The starting design is a helical minibinder of 79 residues, set against a DUF1642 domain-containing protein from Aerococcaceae. Every structure and outcome here is a computational prediction, and none comes from an assay.

Target: MGIFDLFKRKKNVKVEHENTQPTQVTEDFVGLKLSTNTLNVIEPTNEQINQAAEVAINAFDEFVLLEWRSQGGQFAFIQGIGFGTSYRLEYAPIGSQAGYAYVVEGVSLEDAQSYFFEFAEQHKVNFDASWQWQAIV

Starting design: SERAERVRELFRRGDPASIEELIRLIAEATGLDEETAREVVEAARNGDQLTGIISPEEFDQGDVRARRIYRIAIFLRRQ

Co-folded model of the target and the binder:
Amino acid sequence: MGIFDLFKRKKNVKVEHENTQPTQVTEDFVGLKLSTNTLNVIEPTNEQINQAAEVAINAFDEFVLLEWRSQGGQFAFIQGIGFGTSYRLEYAPIGSQAGYAYVVEGVSLEDAQSYFFEFAEQHKVNFDASWQWQAIV
Amino acid sequence: SERAERVRELFRRGDPASIEELIRLIAEATGLDEETAREVVEAARNGDQLTGIISPEEFDQGDVRARRIYRIAIFLRRQ
Repeated sequence: MGIFDLFKRKKNVKVEHENTQPTQVTEDFVGLKLSTNTLNVIEPTNEQINQAAEVAINAFDEFVLLEWRSQGGQFAFIQGIGFGTSYRLEYAPIGSQAGYAYVVEGVSLEDAQSYFFEFAEQHKVNFDASWQWQAIV
Repeated sequence: SERAERVRELFRRGDPASIEELIRLIAEATGLDEETAREVVEAARNGDQLTGIISPEEFDQGDVRARRIYRIAIFLRRQ
């Protein structure tokens, strides 16, 4: 009976119930996640992403959020916000500062869906100089 | 949508009665409480940053409430 047994007992009883915690609204996951105002889908299909994008382009209370978390805890996202016939896209690559993203506007539904598919497959997007790095929050 | 058009009109009009109706409409549509909806509307009207209303860290981690607040603020500012 050694020090390791004491740590196990303390771990089981004290840490999780007494010492937490402001409620943080984070989900632990590894892999790809689609979020909208109404959906949370782990490992979404391309069809689910397409349908979410078709709904959100002209709905003021919707958005499309694709998140990637690596096994090591690295994190990236792309978000789409629709304005009727076009999207604003926001891309935060792995390692980016919280509240910052590359932003582009005026993106067609078809082009937005292509970026979402690229992110879903590669966990990054190929963007050009029209995307501007800026604080968004 | 019909709600989106109404939201845009109320925000554009900007008179006190329109702003109060806008706040209620946003709260109903998003599930936000009216106090939060009011803060979002006033931040959008004043061009204020959202960091007093949502945390950049929670937003970055995909918190749905933070994303809803952000979505509405961006929608209103583009009017």

The binder's fifth helix lies across the target's strands, with R67, Y70 and I74 facing them and R71 reaching the backbone of a neighbouring loop. That loop's F60 is surrounded by binder R3, A4, V7, A29, I72 and F75. The binder's fourth helix and the loop before it cover target A98, I136 and V137.

Is predicted binding lower or higher after R78→H?

Prediction: Higher. Near the end of the fifth helix, arginine rests against target F83 and forms a salt bridge with target E105. Histidine gives up the bridge and keeps F83, suggesting that a compact, largely uncharged side chain suits this spot. The mutation is carried forward.

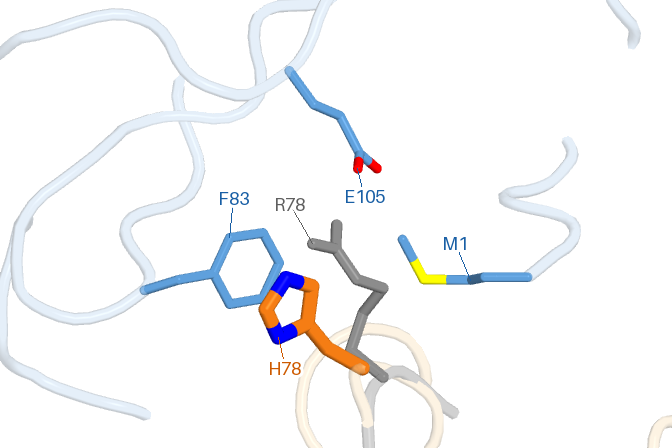
R78→H beside target F83 and E105, with the old side chain gray, the new one orange and target residues blue. Here and below, any dashes link polar atoms that lie close in one sampled model; the discussion ignores those that don't recur across predictions.

How do D60→N and R68→L together change binding?

Prediction: They boost it. In the fourth helix, asparagine touches target A98 as aspartate did, without the negative charge. In the fifth, leucine loses arginine's hydrogen bonds to target N37 but lies against both N37 and D61. Neither mutation can be credited alone, and both are kept.

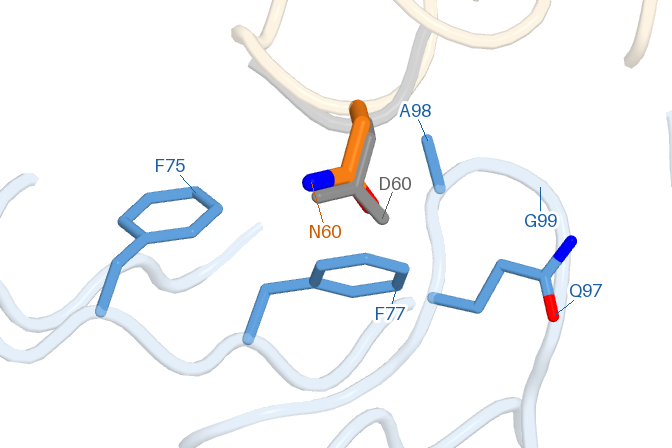
D60→N with target F75, F77 and A98.

Is the variant with R67→Q and I74→M better, worse or the same as the running best?

Prediction: Worse. Glutamine still hydrogen-bonds to target Q79 and touches F63 and L65, but no longer reaches F77. Methionine keeps target R88 and loses F83. Both fifth-helix positions give up an aromatic neighbour, and either could account for the loss.

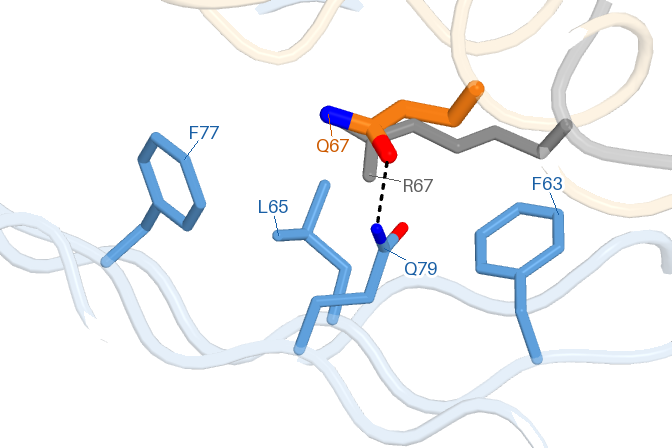
R67→Q with target F63, L65, F77 and Q79.

Would you expect F59→S with Y70→W to loosen the binder's hold?

Prediction: Yes, greatly. Serine in the fourth helix loses phenylalanine's contact with target I136. Tryptophan gains a hydrogen bond to the I136 backbone, but lacks tyrosine's bond to target R88 and its contact with V137. The binder shifts, perhaps because this hydrophobic patch is less well covered.

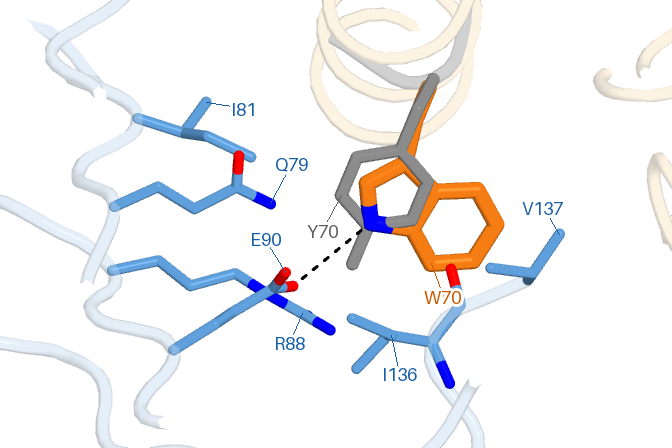
Y70→W with target I81, R88, E90, I136 and V137.

What's the likely effect of V64→Q?

Prediction: Likely no real change. Early in the fifth helix, valine only grazes the target. Glutamine hydrogen-bonds to target N40 and the backbone of T36 and L39, but these bonds may merely replace ones made with water. Valine stays.

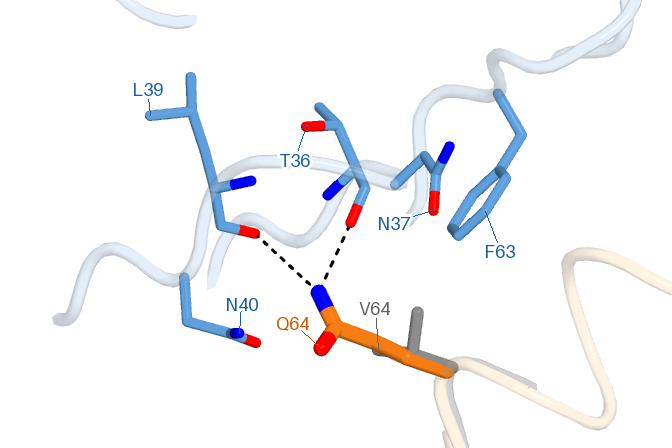
V64→Q with target T36, L39 and N40.

Does H78→N make binding lower or higher?

Prediction: Neither; it is essentially the same. Asparagine meets target F83 just as histidine does, so a ring seems unnecessary here. The running best keeps histidine.

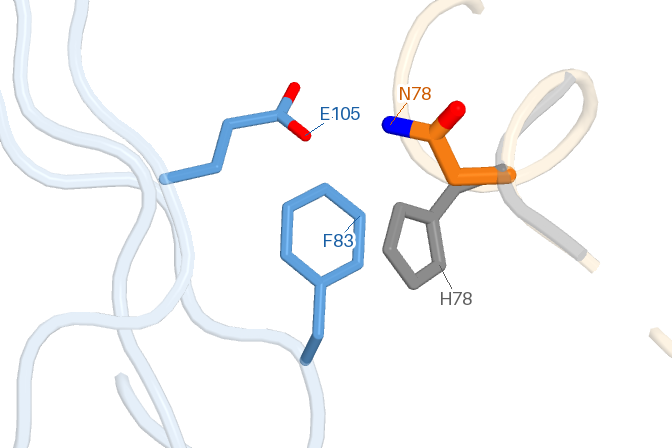
H78→N with target F83 and E105.

How does R71→K change binding?

Prediction: It boosts binding. Lysine keeps the hydrogen bonds to the backbone of target A59, F60 and E62, gives up the one to G82 and adds contact with F63. Its compact charged tip may fit the loop's carbonyl oxygens better than arginine's broad one. Elsewhere, binder R3 gains a salt bridge with target D61, and binder F75 reaches target F83. Lysine is carried forward.

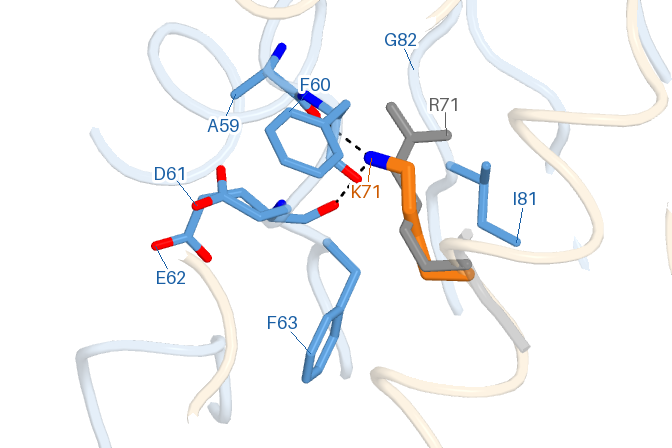
R71→K with target A59, F60, E62, F63 and G82.

Is F59→S on its own better, worse or the same as the running best?

Prediction: Far worse. Phenylalanine covers target I136 and V137, whereas serine only brushes G99 and V137. Binder Y70 also loses V137. Removing this ring is enough for a large predicted loss, probably because a small polar group leaves the hydrophobic patch exposed.

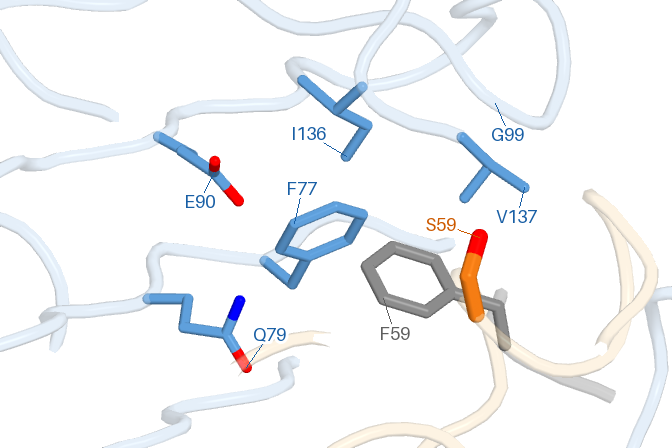
F59→S with target G99, I136 and V137.

Would K71→W loosen the hold on the target?

Prediction: Yes, severely. Tryptophan lies along the strands, touching target Q79, I81, R88 and E90, and makes none of lysine's hydrogen bonds to the loop backbone. Binder Y70 and I74 both lose target I81. The bulky ring appears to abandon the loop and crowd out its neighbours.

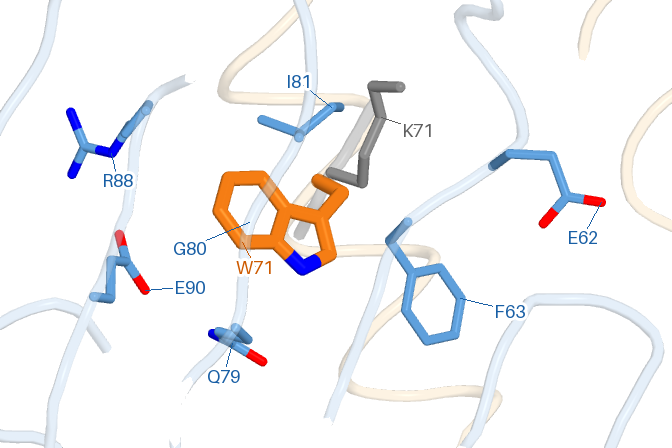
K71→W with target F63, Q79, I81, R88 and E90.

What is likely to come of combining A4→S, I54→E and E58→F?

Prediction: Likely a large loss in binding. Serine in the first helix gains a hydrogen bond to the backbone of target F60. Glutamate at loop position 54 loses isoleucine's contact with target V137, and position 58 has no steady contact either way. The binder shifts. Placing a charge by the hydrophobic patch is a plausible cause, though it is not isolated.

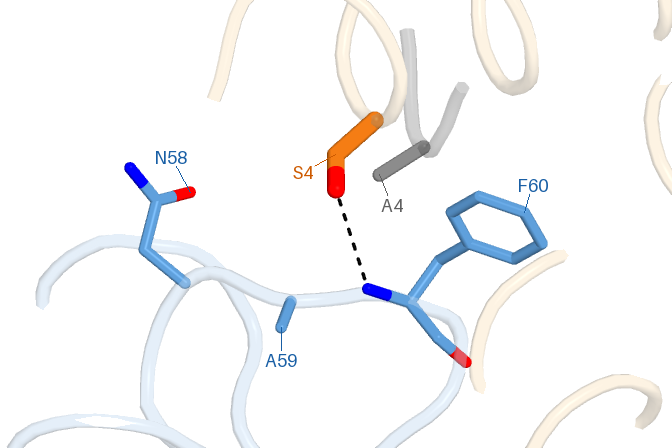
A4→S with target N58, A59 and F60.

Is binding lower or higher after I74→Y?

Prediction: Lower. Isoleucine sits among target I81, F83 and R88. Tyrosine adds hydrogen bonds to target R88 and E105 but loses I81, and binder H78 loses target F83. A close hydrophobic fit seems to count for more here than added polar bonds.

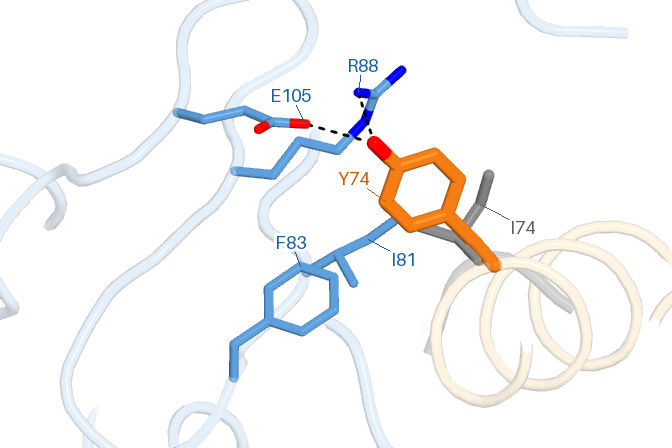
I74→Y with target I81, F83, R88 and E105.

Briefly, what does Y70→I do to binding?

Prediction: It erodes binding. Tyrosine spans target I81, I136 and V137 while hydrogen-bonding to R88 and E90. Isoleucine touches only I136, and binder R67 loses its bond to target Q79. The site seems to call for both the ring's reach and its hydroxyl.

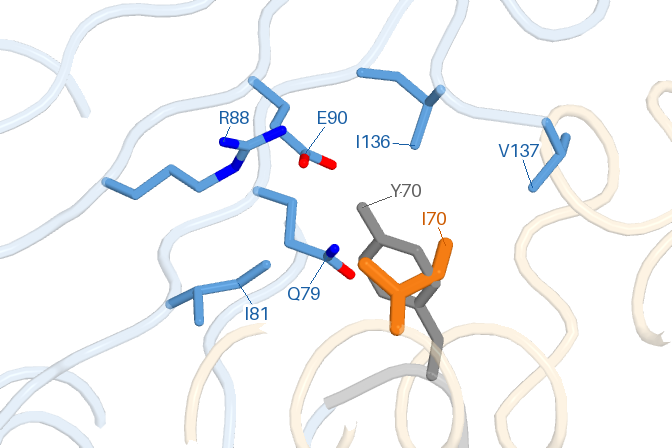
Y70→I with target I81, R88, E90, I136 and V137.

Is a variant carrying D63→H, Y70→D and I72→V better, worse or the same as the running best?

Prediction: Far worse. Aspartate hydrogen-bonds to target Q79, but loses tyrosine's hydrophobic contacts and puts a negative charge near target E90. Valine still touches target F60, the loop histidine makes only a glancing contact, and the binder shifts. Position 70 is the likeliest cause, though the mutations come together.

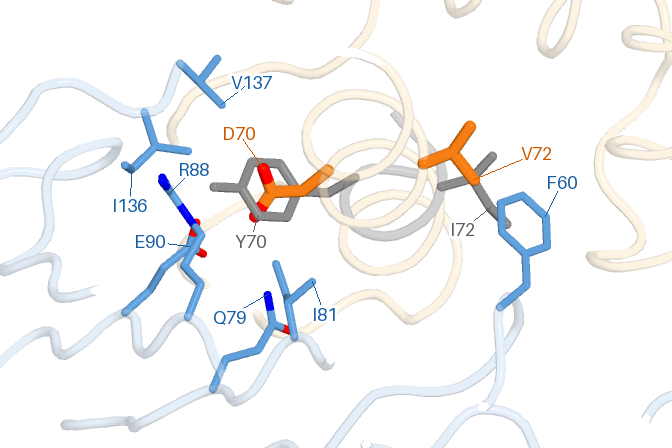
Y70→D and I72→V with target F60, Q79 and E90.

Would you expect A27→S, V64→Q and L68→K to loosen the hold?

Prediction: No, they tighten it. Serine in the second helix has no steady target contact, like the alanine before it. Glutamine trades valine's contact with target F63 for a hydrogen bond to N40. Lysine keeps target N37 but loses leucine's contacts with D61 and F63. Binder A29 gains a backbone hydrogen bond to target N37, and binder E57 reaches target A98. V64→Q made little difference alone earlier, so the gain may lie with the others or the combination. All three are kept.

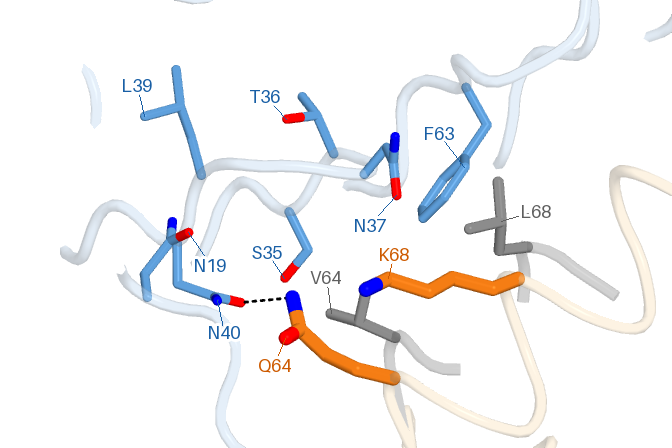
V64→Q and L68→K with target N37, N40 and F63.

What's the likely effect of R3→Y with S55→L?

Prediction: Likely a large loss. Tyrosine in the first helix still touches target F60 but cannot form arginine's salt bridge with D61. Leucine, like serine, only skims target V137 from its loop. Binder A29 also loses target N37 and D61, so the salt bridge may help seat this side of the binder.

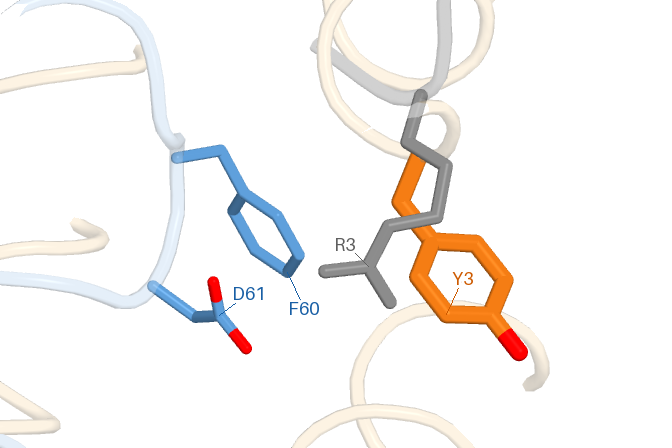
R3→Y with target F60 and D61.

Is binding lower or higher with K71→R and H78→R?

Prediction: Much lower. R78 regains its salt bridge with target E105, but R71 makes none of lysine's hydrogen bonds to the target loop, and the binder shifts. The result agrees with the earlier gains from replacing each arginine.

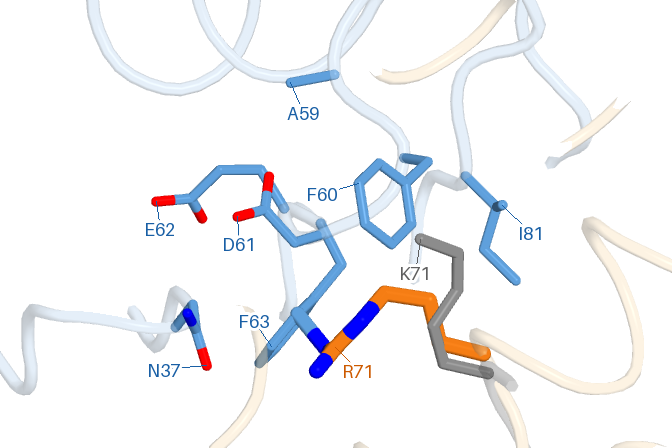
K71→R with target A59, F60, E62 and F63.

How does A29→I change binding?

Prediction: It erodes binding sharply. In the second helix, alanine nestles against target F60 and D61 while its backbone hydrogen-bonds to N37. Isoleucine keeps only F60. Binder R3 loses target F60, and binder K68 loses target N37. The branched side chain is probably too large for such a close approach.

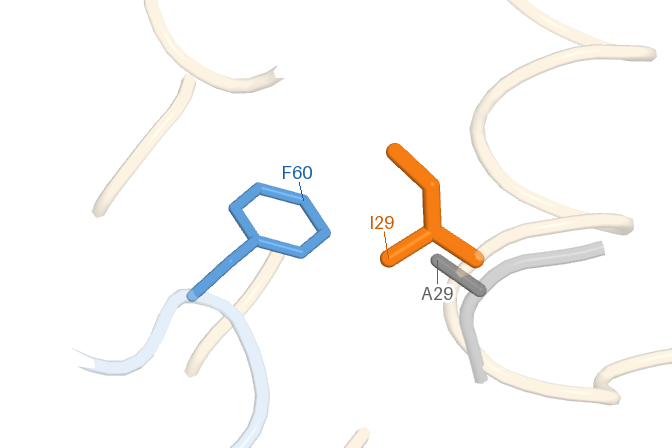
A29→I beside target F60, with the old binder laid onto the new pose.

Is the variant with V7→I and H78→E better, worse or the same as the running best?

Prediction: Far worse. Isoleucine in the first helix still meets target F60, but binder R3 loses that contact and binder A29 loses target N37 and D61. Glutamate keeps target F83 and forms a salt bridge with R88, yet lies close to the like-charged E105. Crowding, repulsion or both could be responsible.

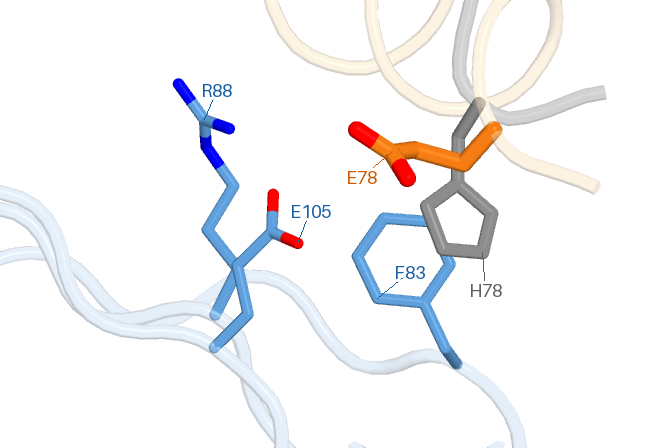
H78→E with target F83, R88 and E105.

Would R3→I, A29→S and Q64→V together loosen the hold?

Prediction: Yes, greatly. Isoleucine loses the salt bridge with target D61. Serine only brushes target F60 and D61, and the backbone bond to N37 disappears. Valine touches target N37 but cannot hydrogen-bond to N40. The binder shifts, and the loss cannot be assigned to one mutation.

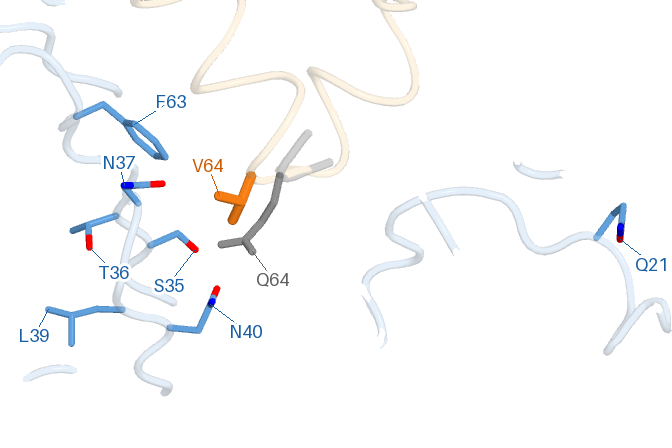
Q64→V with target N37, N40 and F63.

The best design overall differs from the start by A27→S, D60→N, V64→Q, R68→K, R71→K and R78→H. It is predicted to bind far better, and its interface is modelled with confidence.

Final design: SERAERVRELFRRGDPASIEELIRLISEATGLDEETAREVVEAARNGDQLTGIISPEEFNQGDQRARKIYKIAIFLRHQ

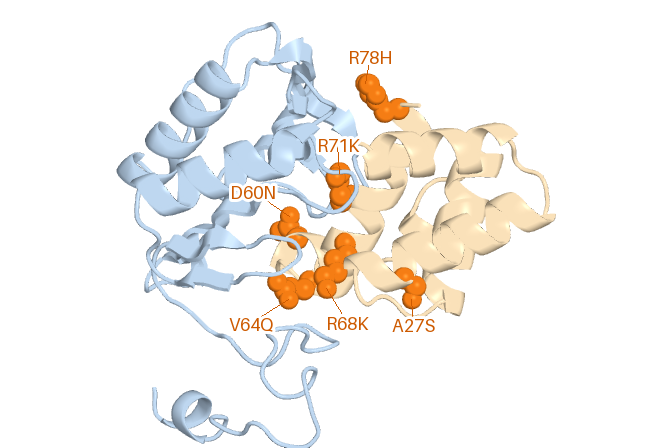
The whole final complex, with the target pale blue, the binder pale orange and side chains that differ from the start as orange spheres.

What does this target want from a binder? The predictions favor a large hydrophobic side chain at binder position 59, phenylalanine here, over target I136 and V137. Beside it they favor tyrosine at 70, which shares that patch and hydrogen-bonds to target R88 and E90. Position 71 does best with lysine bonded to the backbone of target A59, F60 and E62. Position 74 suits isoleucine against target I81 and F83, and 78 a compact, largely neutral histidine or asparagine.

Around target F60, they favor a small alanine at binder position 29. Binder R3, paired with target D61, also looks worth keeping, as do I54 by target V137 and R67 across the strands, though these were changed only in combination.

The predictions argue against a small polar residue at binder position 59, a shorter side chain at 70, and extra bulk at 29, 71 or 74. They also caution against arginine at 78 and acidic residues near target E90 or E105. New hydrogen bonds and salt bridges bring no dependable predicted gain, especially when they cost a close hydrophobic fit.